Minibinder variants against a peptidase A2 domain-containing protein

The target is a peptidase A2 domain-containing protein from Candidatus Andersenbacteria.

Target sequence: MVKGELEDNRPYITIPIRWGGRVQDIPALIDTGFDGDVRVSHEEAKYLNLITEHVQVLEFADGSAKDVPGSIGYSEFNGVVNLVNITILDGGATIGMGFLKKFNAILTINLKQKSVTIS

Starting binder sequence: GKTTAEFIQDLAGELVPEVLSFSDEEIEDYVADVLKNYSFPDDNLKDGVYYNVVALVKMRKRQQ

Folding the sequences together gives this model.
């Protein structure tokens, strides 16, 4: 079980993202509307020395689309290690439904207790 | 072609049965030796592959 935080009623959790010999613990928004695994900023990608292996096309709510860099890394969560696909886009670090699925996670958000847990 | 993620996954799967009796340090050395048989365009990619394969092999061995 990993404990997160609520900030302005938005759930955040800190996750380790790794590539090569580098690791960064990243406070990330949990966004069930994001189908991917992980999104990090360009600054975080630079620190981790992430490779750009492919280009992803992201479609936004206004119908526009962008080509964004796609990369890989790995994370450890609840004693399990998985490769994660990383979308590089500024605007705050995020984990999505892909991340939760890969780690077989149960997300619990309790607004009355102001708690966030992933187990 | 095969992506880096697919290469890491495939290589880790091939190596797990070979290292069942290895210590963690022996796994690290073995993966390093195996990777000498491959060409990488830069050291960053090689290091990323190395640490990912080591992490996956160690984890999957523990699940055996």

All structures here, and all gains, losses and neutral effects, are computed estimates rather than measurements.

The first variant carries N52→S, in helix 3 of the binder, and gives a large predicted gain over the starting design. N52 lies against the target's strand residues Y74 and L83, while the shorter serine reaches only Y74. Elsewhere, binder I8 comes to rest on target W19, and binder T4 and L45 ease away from target I72 and W19, respectively. Removing a polar amide from this hydrophobic patch may let the helices settle more comfortably. This variant becomes the template, the design on which further edits are made.

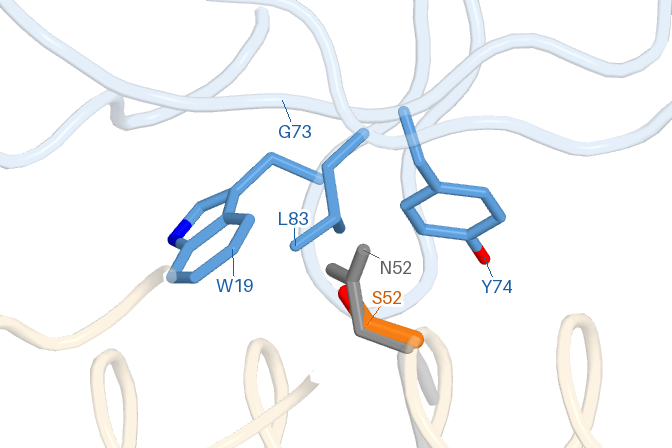
N52→S beside target W19, G73, Y74 and L83, with the old side chain in gray, the new one in orange and target residues in blue. The close-ups each come from a single predicted structure, whose polar contacts are dashed; the text follows the consensus of the predictions, so the two can differ.

T4→I, in helix 1, leaves predicted stability about the same. The binder's threonine hydrogen-bonds to target E53 through both its backbone and its hydroxyl. Isoleucine loses these bonds and simply leans on E53. Both residues branch at the beta carbon, so similar shape and nonpolar contact may make up for the lost bonding. The template keeps T4.

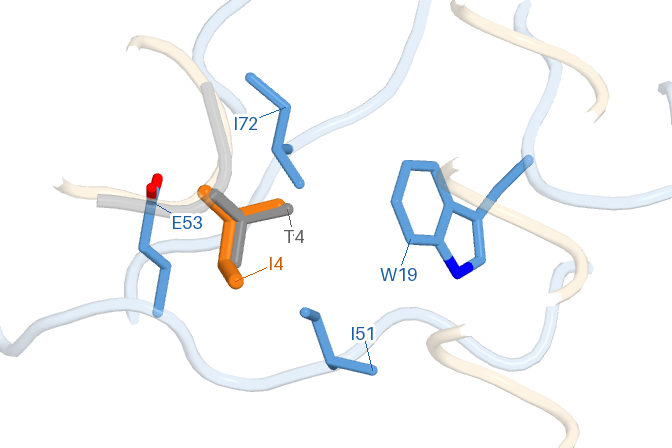
T4→I with target W19, I51, E53 and I72.

Near the end of helix 3, R62→K is also predicted to be neutral. The arginine only grazes target E76, and the lysine finds no lasting partner, while binder M59 slips off target V80. The edit preserves the positive charge at a position that seems to contribute little. It is not carried forward.

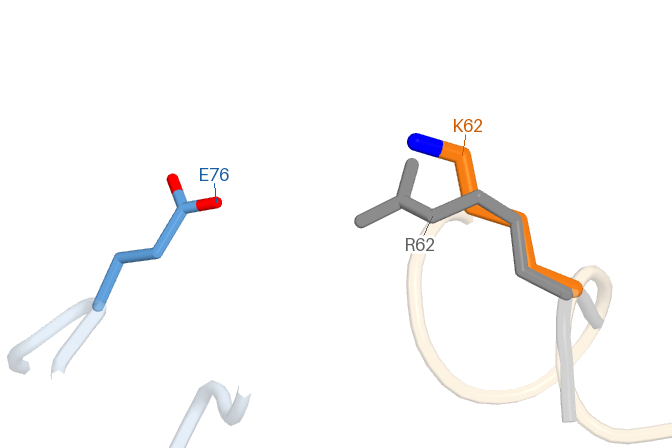
R62→K near target E76.

The next variant combines T3→S, in the loop before helix 1, with L45→V, in helix 3, for a predicted gain. Binder position 3 skims target E53 with either side chain. L45 only brushes target W19 and I51, whereas valine sits firmly against I51. A compact hydrophobic residue may fit that loop better, but neither edit is tested alone, so the gain belongs to the pair. Both enter the template.

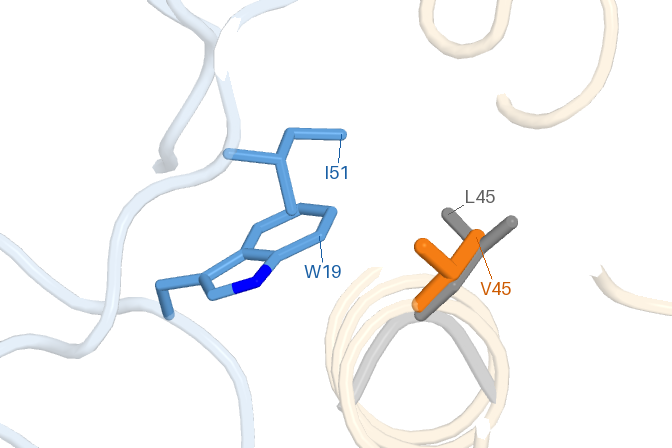
L45→V with target W19 and I51.

Together, Q9→D in helix 1 and A55→S in helix 3 are predicted to destabilize the complex. Binder Q9 rests on target L83, which the shorter, charged aspartate hardly reaches. At binder position 55, serine keeps alanine's contact with target Y74 but adds a hydroxyl. Either change could be a poor match for these largely nonpolar partners, and their effects cannot be separated. Both are dropped.

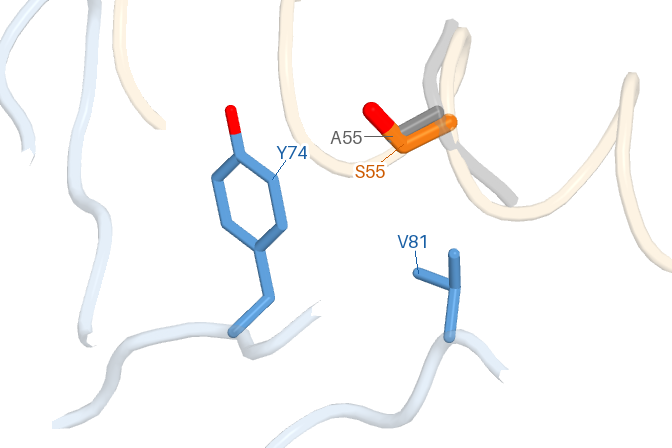
A55→S with target Y74 and V81.

With T4→A, the result is a predicted loss. The binder's backbone still hydrogen-bonds to target E53, but the bond from the hydroxyl is gone. Unlike isoleucine, alanine offers no extra bulk in exchange, which may explain why the two replacements fare differently. Threonine stays.

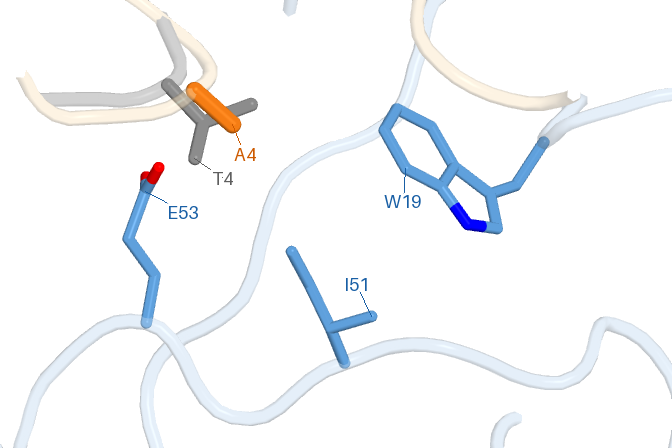
T4→A with target W19, I51 and E53.

L56→F, in helix 3, is predicted to destabilize the complex strongly. The binder's leucine lies on target V81 and L83, and phenylalanine touches both as well as N82 between them. The wider contact brings no benefit, possibly because a rigid ring is too bulky for a helix to sit snugly on this strand. The template retains L56.

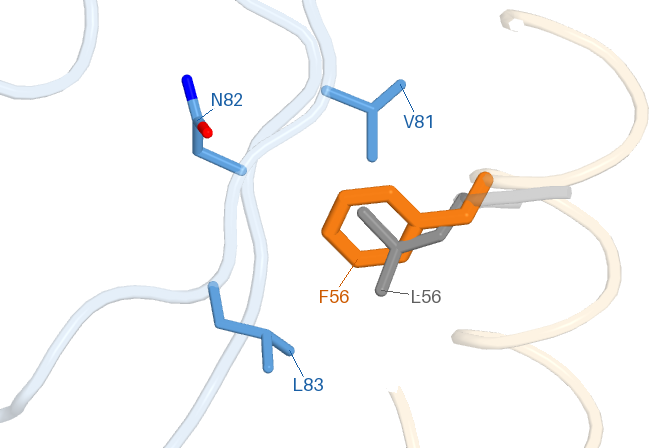
L56→F against target V81, N82 and L83.

A55→Q produces a predicted loss. Glutamine meets target Y74 just as alanine does, so the contacts alone do not explain the result. A small nonpolar side chain may suit this spot beside the ring best. That reading also fits the serine variant, although it carries a second edit. A55 is kept.

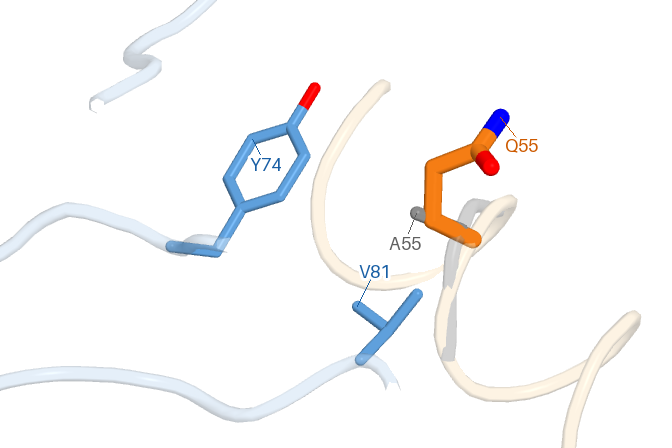
A55→Q with target Y74 and V81.

In helix 1, I8→L is predicted to destabilize the complex. The binder's isoleucine spans target W19 and L83, while leucine holds only L83. Binder L56 also loses target V81, though T4 picks up target I72. The two side chains are equal in size and similarly hydrophobic, so the branching of isoleucine probably matters for reaching both partners. The edit is set aside.

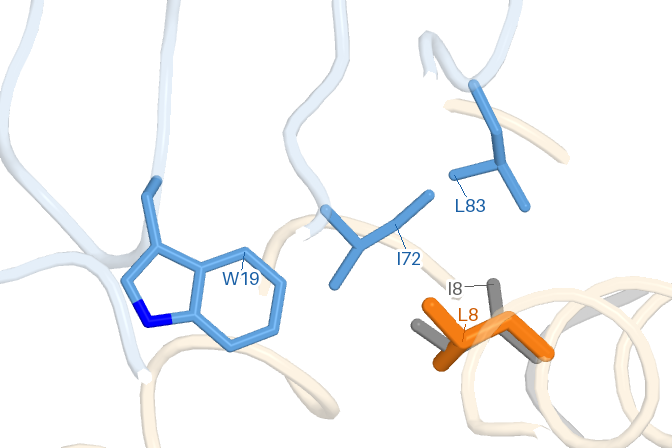
I8→L among target W19, I72 and L83.

The helix 3 edit V49→W leads to a predicted loss. Binder position 49 makes only glancing contact with target W19, whether it holds valine or tryptophan. Binder T4 and A5 gain contacts with target I72 and L83, respectively, which does not account for a loss. The large ring adds little to the interface and may disturb the binder's own packing. V49 remains.

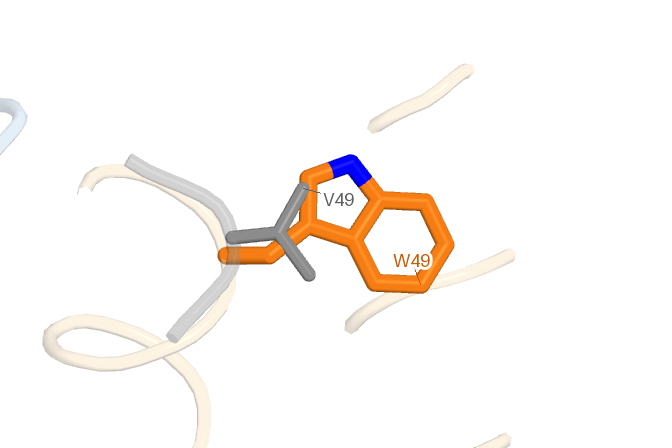
V49→W, with no target residue close enough to be drawn.

Pairing I8→L with S52→T gives a large predicted loss. As before, leucine at binder position 8 lets go of target W19, and binder L56 leaves target V81. Threonine keeps the serine's contact with target Y74, but the neighboring binder residue Y51 loses that ring. Since the pair does worse than I8→L alone, the added methyl group probably crowds position 52, in keeping with serine's advantage over the larger asparagine. Neither edit is adopted.

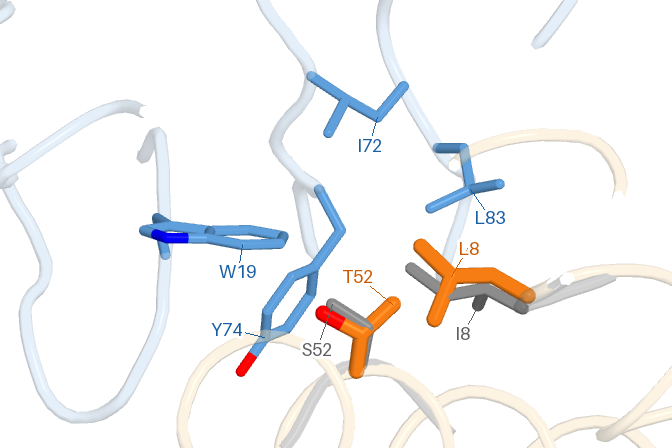
S52→T and I8→L with target W19, I72, Y74 and L83.

For N44→V, in helix 3, the outcome is a predicted loss. The binder's asparagine hydrogen-bonds to target W19 and to both the side chain and backbone of target N49, a loop residue it also rests against. Valine preserves the touch on N49 but has no donor or acceptor in its side chain. Losing this polar network is the likely cost, and N44 stays in the template.

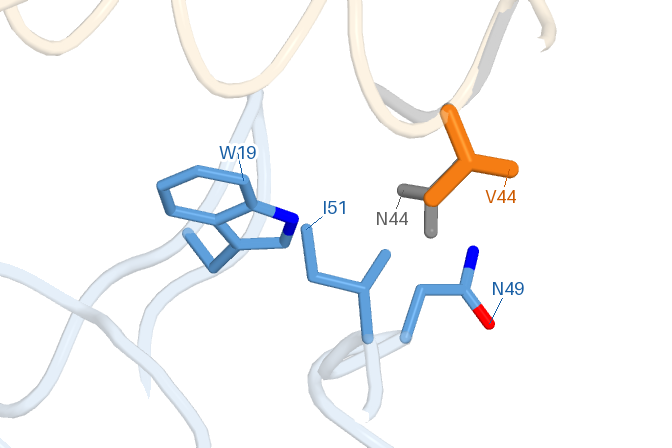
N44→V with target W19, N49 and I51.

One turn farther along helix 3, G48→D is predicted to destabilize the complex severely. The binder's glycine lies just within reach of target W19 and G20. With aspartate, the binder can no longer be placed reliably on the target, so its new contacts are unknown. Glycine probably allows a close approach that a charged side chain would obstruct. The template is unchanged.

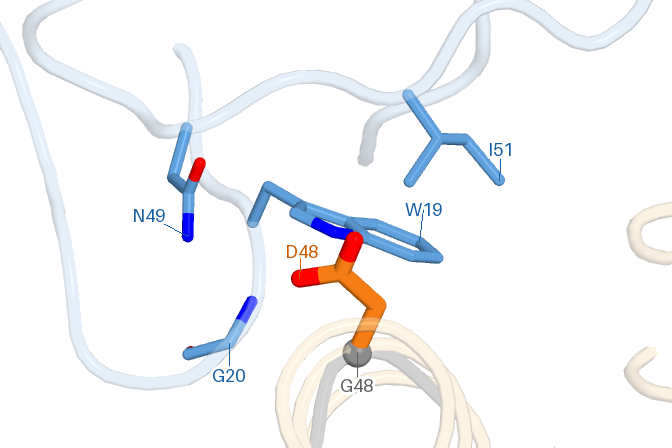
G48→D laid onto the template's pose, with target W19, G20, N49 and I51.

T4→N results in a predicted loss. Asparagine lies against target E53 and hydrogen-bonds to it, but the bond from the binder's backbone disappears, and binder L56 loses target L83. A polar side chain is therefore not enough. With threonine and isoleucine comparable, and alanine and asparagine both poorer, beta branching looks like the useful feature here. T4 is retained.

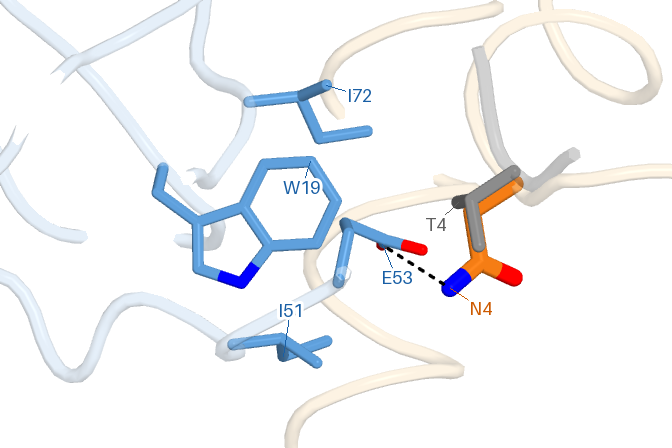
T4→N with target W19, I51, E53 and I72.

Toward the end of helix 3, M59→Y is predicted to stabilize the complex. In the template, the binder's methionine rests on target V81 alone, whereas tyrosine covers both V80 and V81. Its broad, flat ring plausibly shields this hydrophobic stretch of strand better than a narrow, flexible chain. This variant becomes the template.

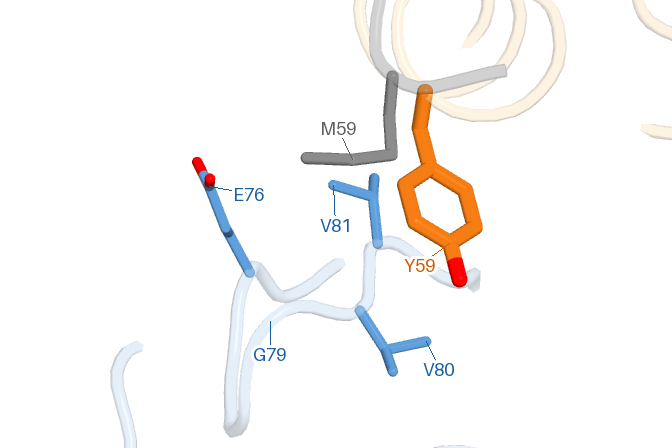
M59→Y with target E76, G79, V80 and V81.

Y51→K, also in helix 3, makes no appreciable predicted difference. The binder's tyrosine lies across the target's loop residues G20 and G21 and against Y74. Lysine keeps G20 and Y74, presumably through its long hydrocarbon stem, and binder D47 forms a new hydrogen bond to the backbone of target G21. That bond may offset the missing ring. The template keeps Y51.

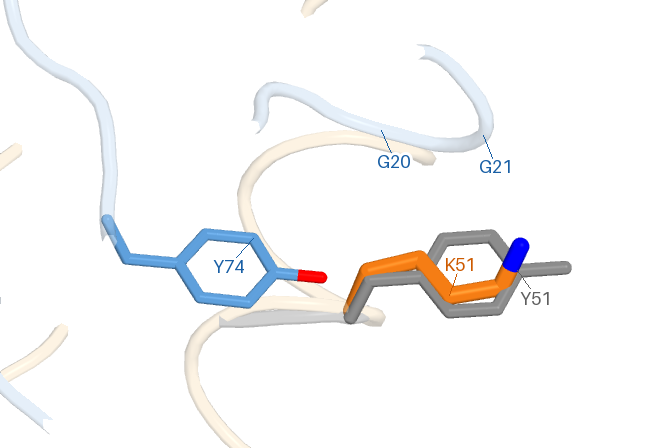
Y51→K with target G20, G21 and Y74.

Y59→L brings a large predicted loss. Leucine touches target V80 and V81 just as tyrosine does, so the identity of the partners does not explain the drop. Given that methionine also trails tyrosine, the ring's size and shape seem to matter more than hydrophobicity alone. Y59 stays.

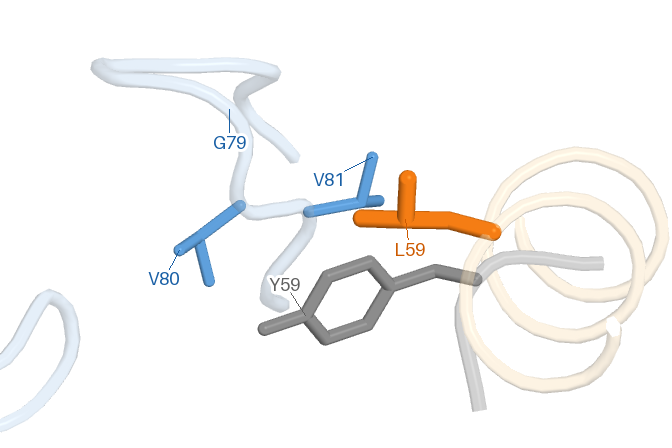
Y59→L with target G79, V80 and V81.

I8→N is predicted to destabilize the complex greatly. The binder's isoleucine bridges target W19 and L83, and with asparagine the model finds no dependable binding arrangement. A polar amide is probably a poor partner for these hydrophobic side chains. Taken with the milder loss for leucine, this suggests that position 8 needs both nonpolar character and a particular shape. The edit is discarded.

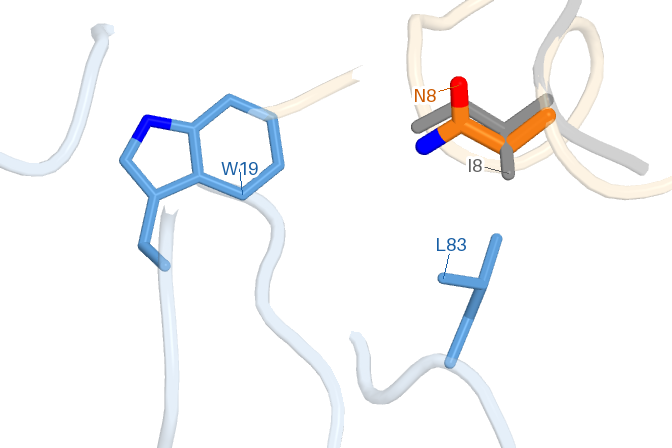
I8→N laid onto the template's pose, with target W19 and L83.

The best design overall is the M59→Y variant, which also carries T3→S, L45→V and N52→S. It shows a large predicted gain over the starting design, and its interface is modelled with confidence.

Final binder sequence: GKSTAEFIQDLAGELVPEVLSFSDEEIEDYVADVLKNYSFPDDNVKDGVYYSVVALVKYRKRQQ

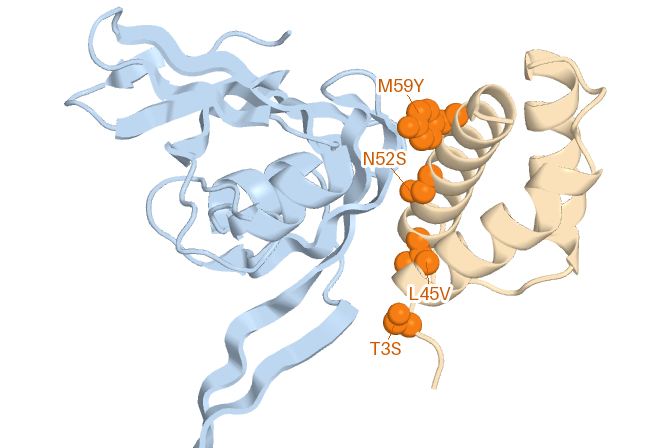
The whole final complex, with the target in pale blue, the binder in pale orange and the side chains that differ from the start as orange spheres.

On this target, the predictions favor closely fitted cover of the hydrophobic strand surface formed by W19, Y74, V80, V81 and L83. On the binder, that means isoleucine at position 8 to bridge W19 and L83, leucine at 56 over V81 and L83, and tyrosine at 59 across V80 and V81. Small residues are preferred where helix 3 passes close to the target: glycine at 48 by W19 and G20, and serine at 52 and alanine at 55 against Y74.

Around that core, the predictions favor asparagine at binder position 44, hydrogen-bonded to target W19 and N49, and a beta-branched residue at 4 beside target E53. Valine at 45 against target I51 is supported only in combination with serine at 3. Binder positions 51 and 62 both tolerate lysine.

The changes to avoid, according to the predictions, are a polar residue or leucine at binder position 8, aspartate at 48, larger side chains at 49, 52, 55 or 56, loss of the hydrogen bonds at 44, and an aliphatic chain in place of the ring at 59.